# A nanobody against Drosophila tubulin-specific chaperone A

Tubulin-specific chaperone A is a small helical protein of the tubulin folding pathway. The target here is the Drosophila protein, or possibly one domain of it.

Target sequence: MTSPRISAVASLPNETFSSGSQNRTIRPRLDQLVVYTAILKHLLDQKLHYDNEGNVEIQRLERFRSEGIDQCRLRAQEQVCKKVQSMLPRIVYKMRNDVERLERFLHTEKVQLKELNGHLYEQSCQLLNLCKENLELTT

Starting nanobody: QVQLQESGGGLVQAGGSLRLSCAVSGITVSTNDMYWYRQAPGKQRELVAIITDNGFTVYADSAKGRFTISRDNTKNTVYLQMDNLKPEDTAVYYCNAYAGGRQYWGQGTQVTVSS

Modelled complex:
């Protein structure tokens, strides 16, 4: 699975550099939406990565146990599993907080965001739902 | 009042390195997400790097593996270390924050990479 590219979203026009713009804040909602979605996409990608790595390393540990691998290697593999699993709590904590933040932002700024870029607004809602679904599967 | 001031830009040969600094006042870098953007001549501004309030870093594809965003909370300063620079990295680099419903921008620092 490939991550969405920040560059496509970050290429949106920025009114702060336009000589014709009378309102330097016309784009702050879009700029902020880009940032929020970039952070959440990164966190989702990291979570999917470590979920997968955790499954792979647990399967390797089970193979070692069934094959009667020596205790030194078994303990080393147990530490690998623990290390991979230890990456998830910080990611999950930030994801939950940022899902709530993005949800409030989308609700509060809906009219302005849809007027400025309805496509990006809809993509952001899709990302939000993917993150929520992923977090619900995390027990 | 919030102020952001970039420094550390300059002329560098391709393959070289630069470290940009963003001195911040009026908000605290350790409790706000902080961003680097860049704008090349005739192009739209693009997001380059993010450091979140709890220390996660996110990079544009063009910056991954070459750029590192960091911060020094005691100096209230954000950094962008840029390694293996390419001519296409030539741009004005801007530090940015979003706080209290407002965007805050520095004046930018010019980075020029010659081949």
């Amino acid at each position: 699975m490939t991550s969405p590219r920040i560059s496509a979203v970050a290429s949106l026009p920025n009114e702060t550099f336009s000589s014709g713009s009378q309102n330097r804040t016309i784009r702050p909602r879009l700029d902020q939406l880009v940032v929020y979605t970039a952070i959440l996409k990164h966190l989702l990608d990291q979570k999917l990565h470590y979920d997968n790595e955790g499954n792979v390393e647990i399967q390797r540990l089970e193979r070692f146990r069934s094959e009667g691998i020596d205790q030194c290697r078994l303990r080393a593999q147990e530490q690998v599993c623990k290390k991979v699993q230890s990456m998830l709590p910080r990611i999950v904590y930030k994801m939950r907080n940022d899902v709530e933040r993005l949800e409030r932002f989308l609700h509060t700024e809906k009219v302005q965001l849809k007027e400025l870029n309805g496509h990006l607004y809809e993509q952001s809602c899709q990302l939000l739902n993917l993150c929520k679904e992923n977090l619900e599967l995390t027990t | 009042q919030v102020q952001l001031q970039e420094s550390g830009g300059g002329l560098v040969q391709a393959g070289g390195s630069l470290r940009l600094s963003c001195a911040v006042s009026g908000i605290t870098v350790s409790t706000n997400d902080m961003y680097w953007y860049r704008q090349a001549p005739g192009k739209q501004r693009e997001l380059v790097a993010i450091i979140t309030d709890n220390g996660f870093t996110v990079y544009a594809d063009s910056a991954k593996g070459r750029f590192t965003i960091s911060r020094d909370n005691t100096k209230n300063t954000v950094y962008l270390q840029m390694d293996n620079l390419k001519p296409e990295d030539t741009a004005v680099y801007y530090c940015n924050a979003y706080a209290g419903g407002r965007q805050y921008w520095g004046q930018g620092t010019q980075v020029t990479v010659s081949s």

The site is a helical surface where the target's hydrophobic V35, I39, L43 and I91 lie among the polar Q32 and H42 and the basic R90, K94 and R101. Numbering runs sequentially along each chain and follows no antibody scheme. All structures and changes in binding are computed predictions, unconfirmed by measurement.

## CDR1 and CDR2 along the target helix

Y35W enlarges a CDR1 tyrosine that hydrogen-bonds to target Q32 and rests against target V35. All told, the variant is predicted to bind far more weakly than the starting design. No reliable binding geometry emerges, perhaps because the indole is too bulky for this space.

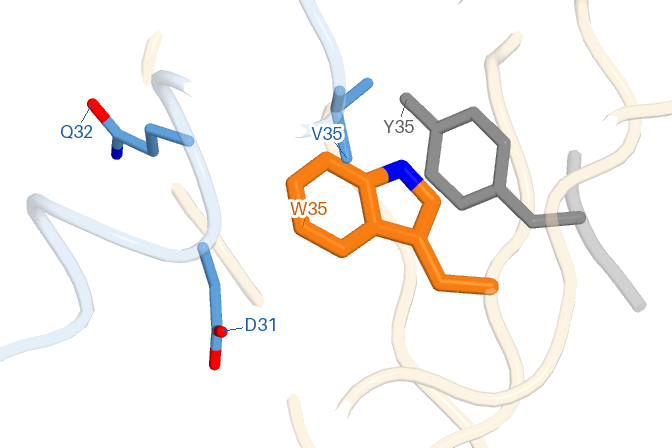
Y35W beside target D31, Q32 and V35, with the old side chain gray, the new one orange and target residues blue. Here and below, any dashes link polar atoms that lie close in one sampled model; a bond that most other predictions lack is treated as absent in the text.

V58F replaces a CDR2 valine lying against target A38 and H42. Its computed effect is a large loss of target engagement. The nanobody cannot be placed with confidence, which suggests too little room for a phenyl ring against the helix.

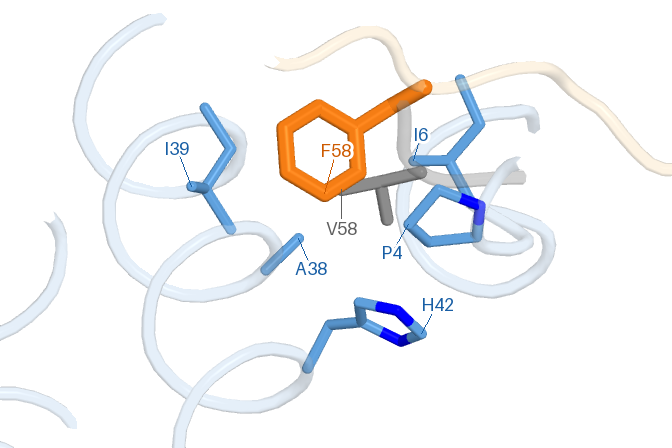
V58F with target P4, I6, A38, I39 and H42.

## The margins of CDR3 and CDR2

R102A removes a CDR3 arginine that has no lasting contact with the target. Following this mutation, the target is expected to be bound about as well as before, and the starting design is retained. The pose shifts, but alanine also makes no steady contact, so the side chain probably contributes little.

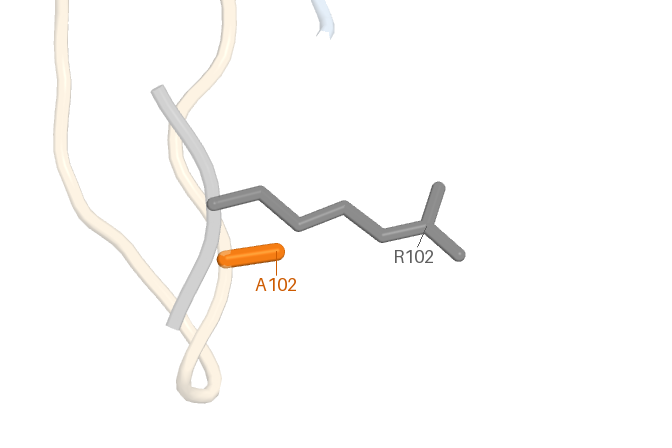
R102A, with no target residue near enough to draw.

Y59S shortens a CDR2 tyrosine that likewise lacks a steady partner on the target. The variant is predicted to bind more weakly than the start. Serine only grazes target I6, and the contacts do not explain the loss.

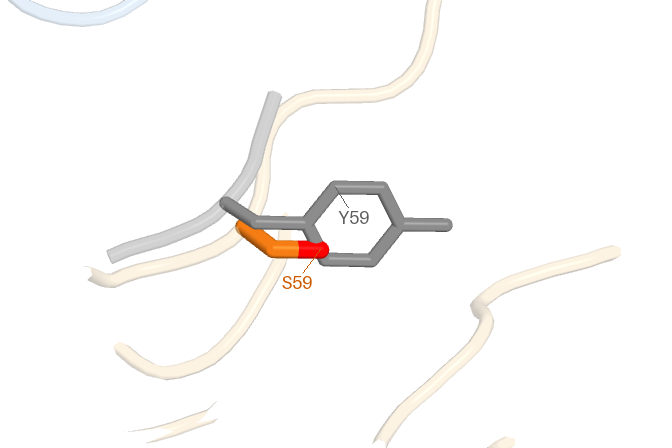
Y59S, with no target residue within drawing range.

G55M adds a side chain to a CDR2 glycine that just brushes target R90. Modelled engagement is reduced relative to the start. Methionine makes no more of that contact, although binder Y98 now meets target Y36. The loop may need glycine's backbone freedom.

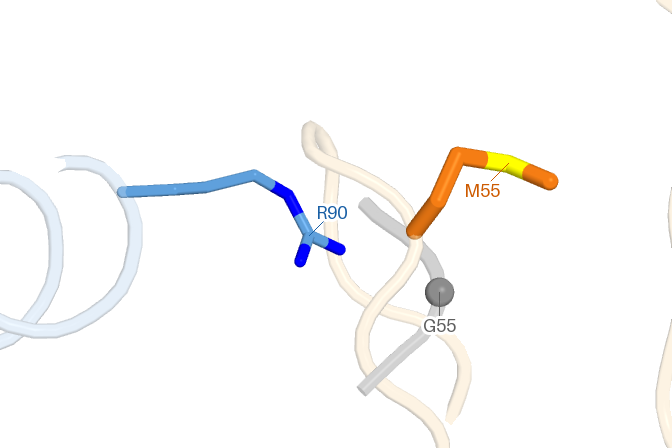
G55M beside target R90.

T57I changes a CDR2 threonine joined to target H42 by a backbone hydrogen bond. After this mutation, the target is expected to be bound less well. The pose shifts and binder W105 reaches target F17, but isoleucine only skims target H42 and the bond is gone. A larger side chain may be awkward here.

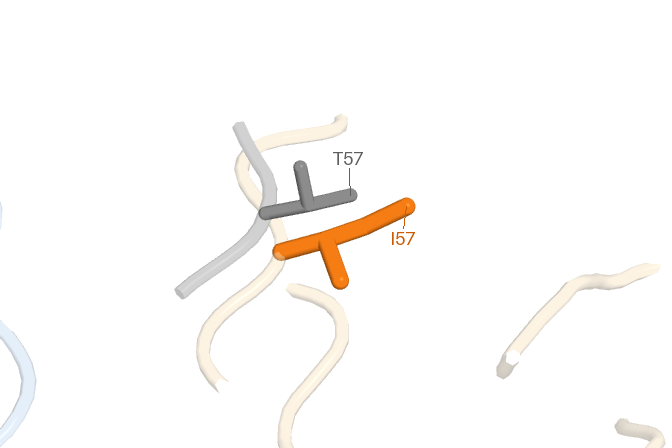
T57I, with no target residue close enough to show.

T57A instead trims the same threonine, the partner of target H42. Overall, the variant is predicted to bind more strongly and becomes the best design so far. Alanine also gives up the hydrogen bond for a faint contact. In the shifted pose, binder Y98 meets target Y36, while binder D33 approaches the like charge of target D98. Since both replacements lose the bond, their opposite outcomes may reflect size, with alanine letting the loop settle better.

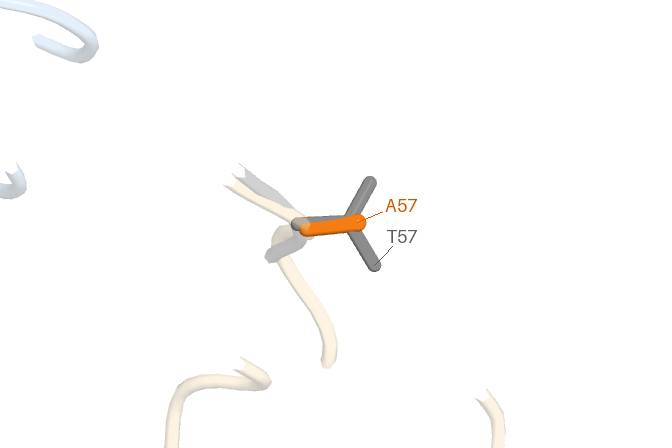
T57A, with no target residue near enough to draw.

## The CDR2 face and the CDR3 tyrosine

With T57A carried forward, T52I alters a CDR2 threonine nestled against target I39 and K94. Predicted engagement falls far below that of the best design so far. No dependable pose is found, and either the added bulk or the missing hydroxyl could be responsible.

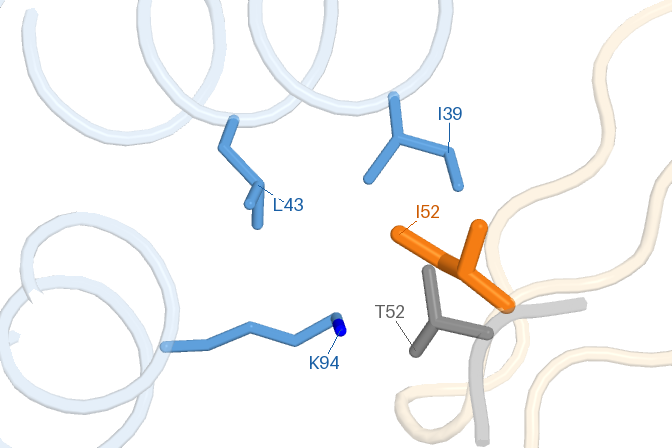
T52I among target I39, L43 and K94.

F56S removes a CDR2 ring that contacts target L43, R90, I91 and K94. Following the change, the target is expected to be bound far less well. The complex has no convincing arrangement. Serine probably cannot cover a patch formed by hydrophobic residues and the aliphatic stems of arginine and lysine.

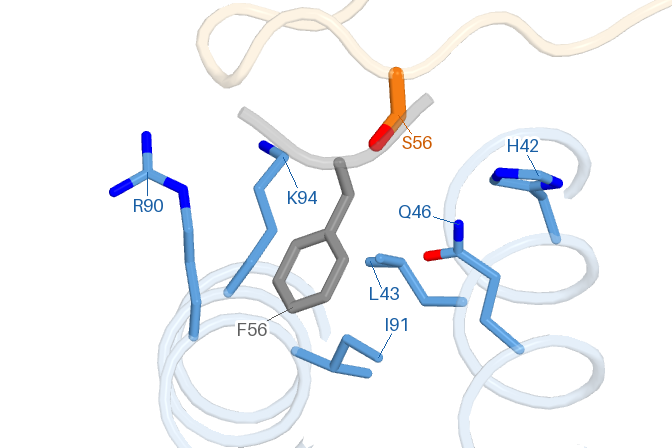
F56S with target residues including L43, R90, I91 and K94.

Y98E puts an acid in place of the CDR3 tyrosine resting on target Q32 and Y36. All told, the variant is predicted to bind far more weakly. Yet glutamate forms salt bridges with target R27 and R101, and both touches and hydrogen-bonds to target Y36.

As the pose moves, binder Y35, Y37 and D53 gain packing against target R27, D31 and K94, respectively. Binder Y35 loses its bond to target Q32, however, and binder F56 leaves target R90 and K94. The new charge pairs apparently cannot repay the loss of the ring and the disruption elsewhere.

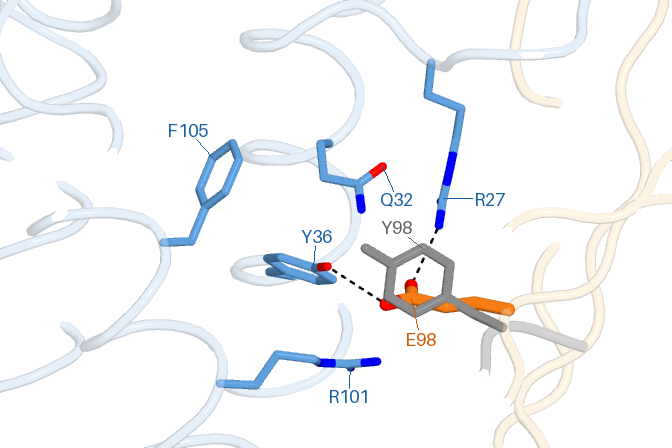
Y98E with target R27, Q32, Y36, R101 and F105.

G55T places a branched residue at the glycine that lightly touches target R90. The computed effect is a steep drop in engagement. Threonine hydrogen-bonds to that arginine, and the altered pose separates binder D33 from target D98. Both changes look helpful and leave the loss unexplained. As with methionine, a side chain here may strain the loop.

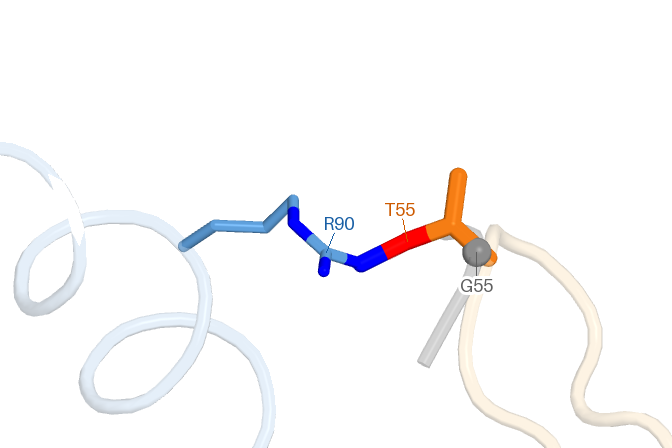
G55T beside target R90.

Y98L offers an aliphatic group where the tyrosine meets target Q32 and Y36. With this mutation, the target is expected to be bound far less well than by the best design so far. No trustworthy pose results, suggesting that hydrophobicity alone cannot replace tyrosine.

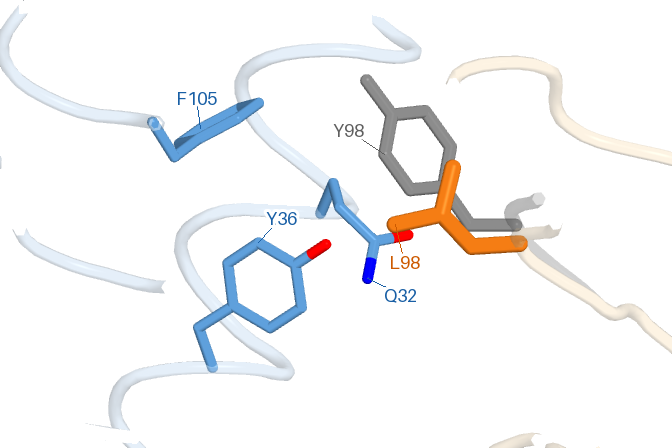
Y98L, laid onto the earlier design's pose, with target Q32, Y36 and F105.

Y98H substitutes a smaller, polar ring at the same contact with target Q32 and Y36. The variant is predicted to bind far more weakly, and its placement is uncertain. Together, the three replacements suggest a need for tyrosine's reach and broad aromatic face.

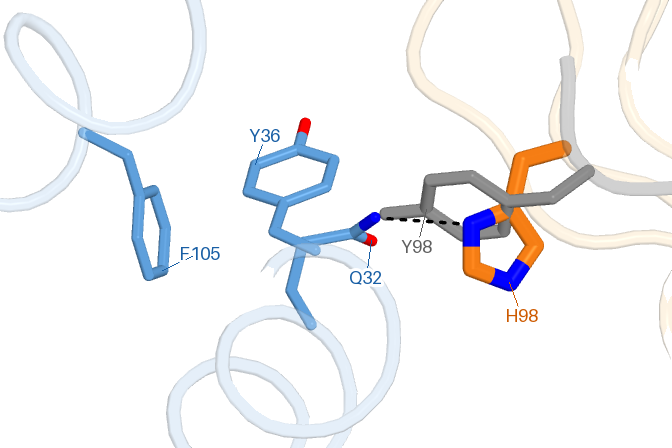
Y98H with target Q32, Y36 and F105.

T52E brings a negative charge to the threonine position against target I39 and K94. Modelled engagement is greatly reduced, with no reliable pose. Despite the nearby lysine, glutamate is probably too long, or too costly to bury beside a hydrophobic residue.

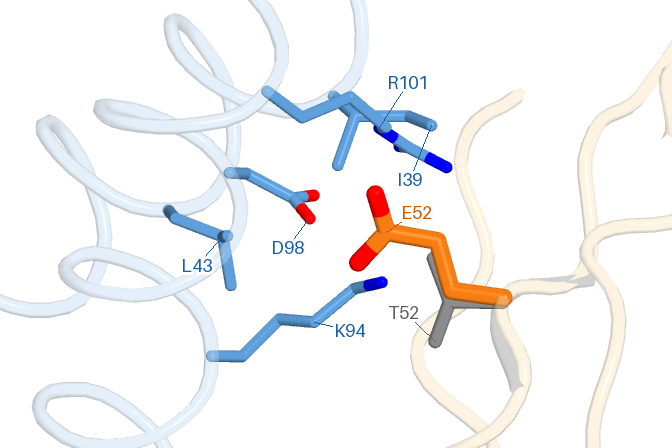
T52E, laid onto the earlier design's pose, with target I39, L43, K94, D98 and R101.

## The target's hydrophobic strip, from V35 to L43

I50V shortens a CDR2 isoleucine that spans target V35 and I39. Following this mutation, the target is expected to be bound far less well. Valine reaches only target V35, and the pose shifts. Binder T52 loses target K94 and binder F56 loses target R90, although binder D33 also moves away from target D98. One methylene group seems to help seat the whole loop.

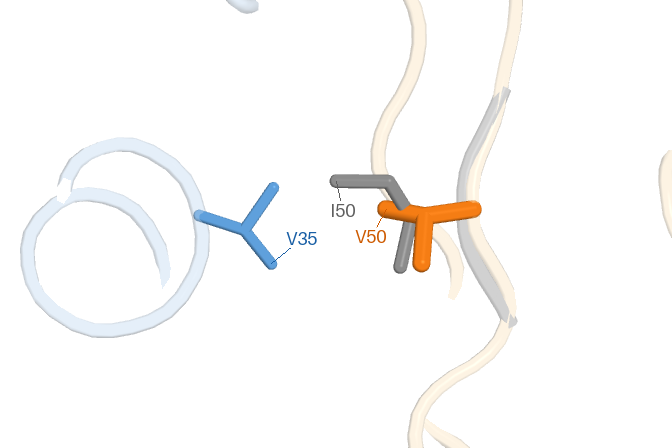
I50V beside target V35, with the old binder laid onto the new pose.

F56I exchanges the ring against target L43, R90, I91 and K94 for a branched chain. On balance, the variant is predicted to bind more weakly. Isoleucine keeps target L43 and R90 but loses the others. In the shifted pose, binder I50 and Y98 part from target V35 and Y36, respectively, and binder Q103 loses a hydrogen bond to target Q32. The penalty is milder than with serine, consistent with partial coverage of the patch.

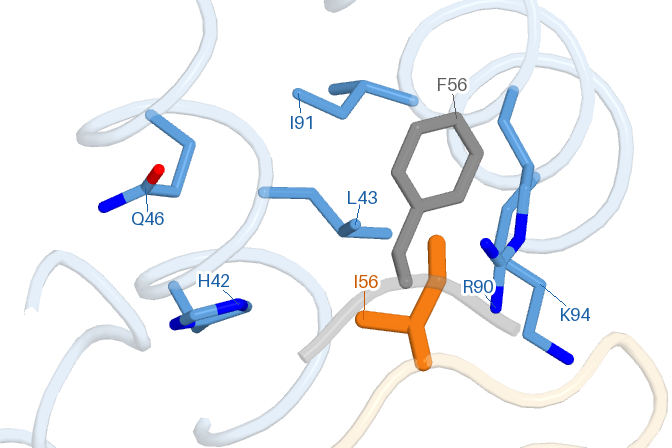
F56I with target residues including L43, R90, I91 and K94.

Y35I replaces the CDR1 tyrosine that bonds to target Q32 and lies against target V35. Predicted engagement improves, making Y35I/T57A the best design so far. Isoleucine keeps the packing and gives up the bond.

The pose adjusts so that binder Q103 touches and hydrogen-bonds to target D31, while binder D33 leaves the like charge of target D98. Binder L47 and Y98 lose their respective contacts with target V35 and Y36. Given the result with tryptophan, a compact hydrophobic residue may let the nanobody sit more comfortably.

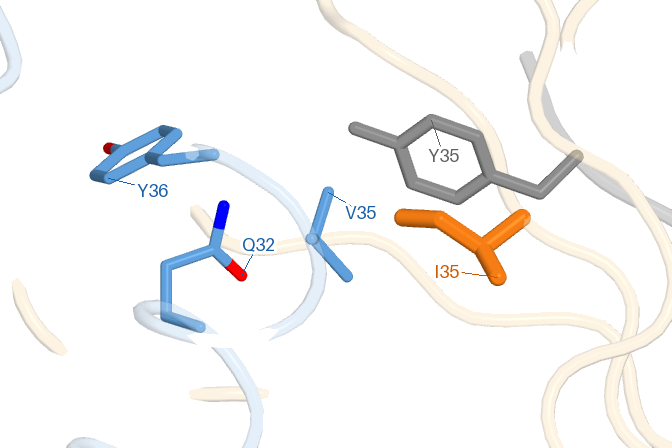
Y35I with target Q32, V35 and Y36.

T52V, made on Y35I/T57A, swaps a hydroxyl for a methyl in the residue touching target I39 and K94. After this change, the target is expected to be bound far less well. Valine retains only target I39, and binder D33 loses a salt bridge to target K94. Because valine nearly matches threonine in shape, the hydroxyl probably matters, perhaps in positioning the lysine. Isoleucine and glutamate lack it too.

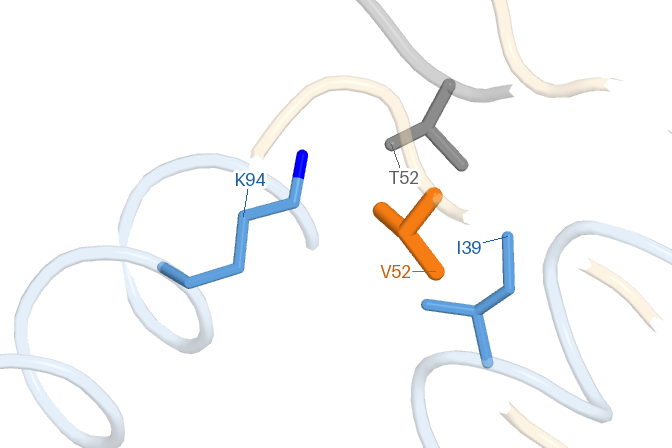
T52V beside target I39 and K94.

## The interface as a whole

The best design overall is Y35I/T57A, which has a confidently modelled interface and is predicted to bind far better than the start.

Final nanobody: QVQLQESGGGLVQAGGSLRLSCAVSGITVSTNDMIWYRQAPGKQRELVAIITDNGFAVYADSAKGRFTISRDNTKNTVYLQMDNLKPEDTAVYYCNAYAGGRQYWGQGTQVTVSS

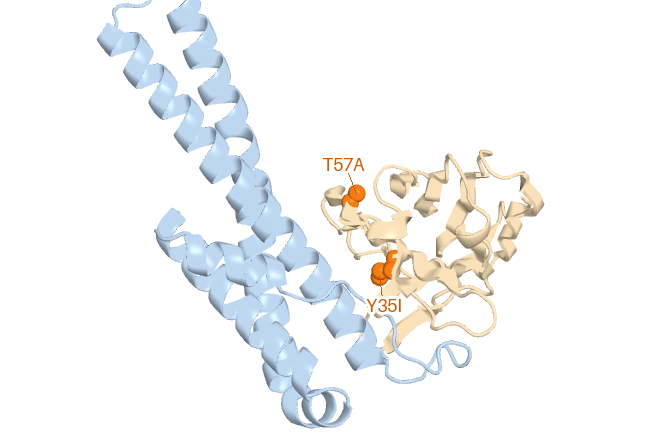
The final complex, with the target pale blue, the binder pale orange and the Y35I and T57A side chains as orange spheres.

The predictions favor a closely fitted hydrophobic center. Binder I35, I50 and V58 cover target V35, A38, I39 and H42 with aliphatic side chains, while the aromatic binder F56 covers the patch around target L43 and I91. The binder does best with a small, hydroxyl-bearing threonine at 52, glycine at 55, a small residue at 57 and tyrosine at 59 and 98.

Polar contacts surround this center in the model, though the binder residues making them are not varied here. Binder D33 and D53 pair with target K94, and binder D33 also with target R101. Binder N54 and Q103 hydrogen-bond to target R90 and D31, respectively. The framework meets target loop residues E15, F17, S18 and R24, including a backbone hydrogen bond between binder R45 and target F17.

The predictions disfavor larger rings at binder 35, a ring at 58, side chains at 55, smaller residues at 50 or 56, and every replacement tried at 52 and 98. They favor preserving the central packing over gaining a salt bridge at its expense.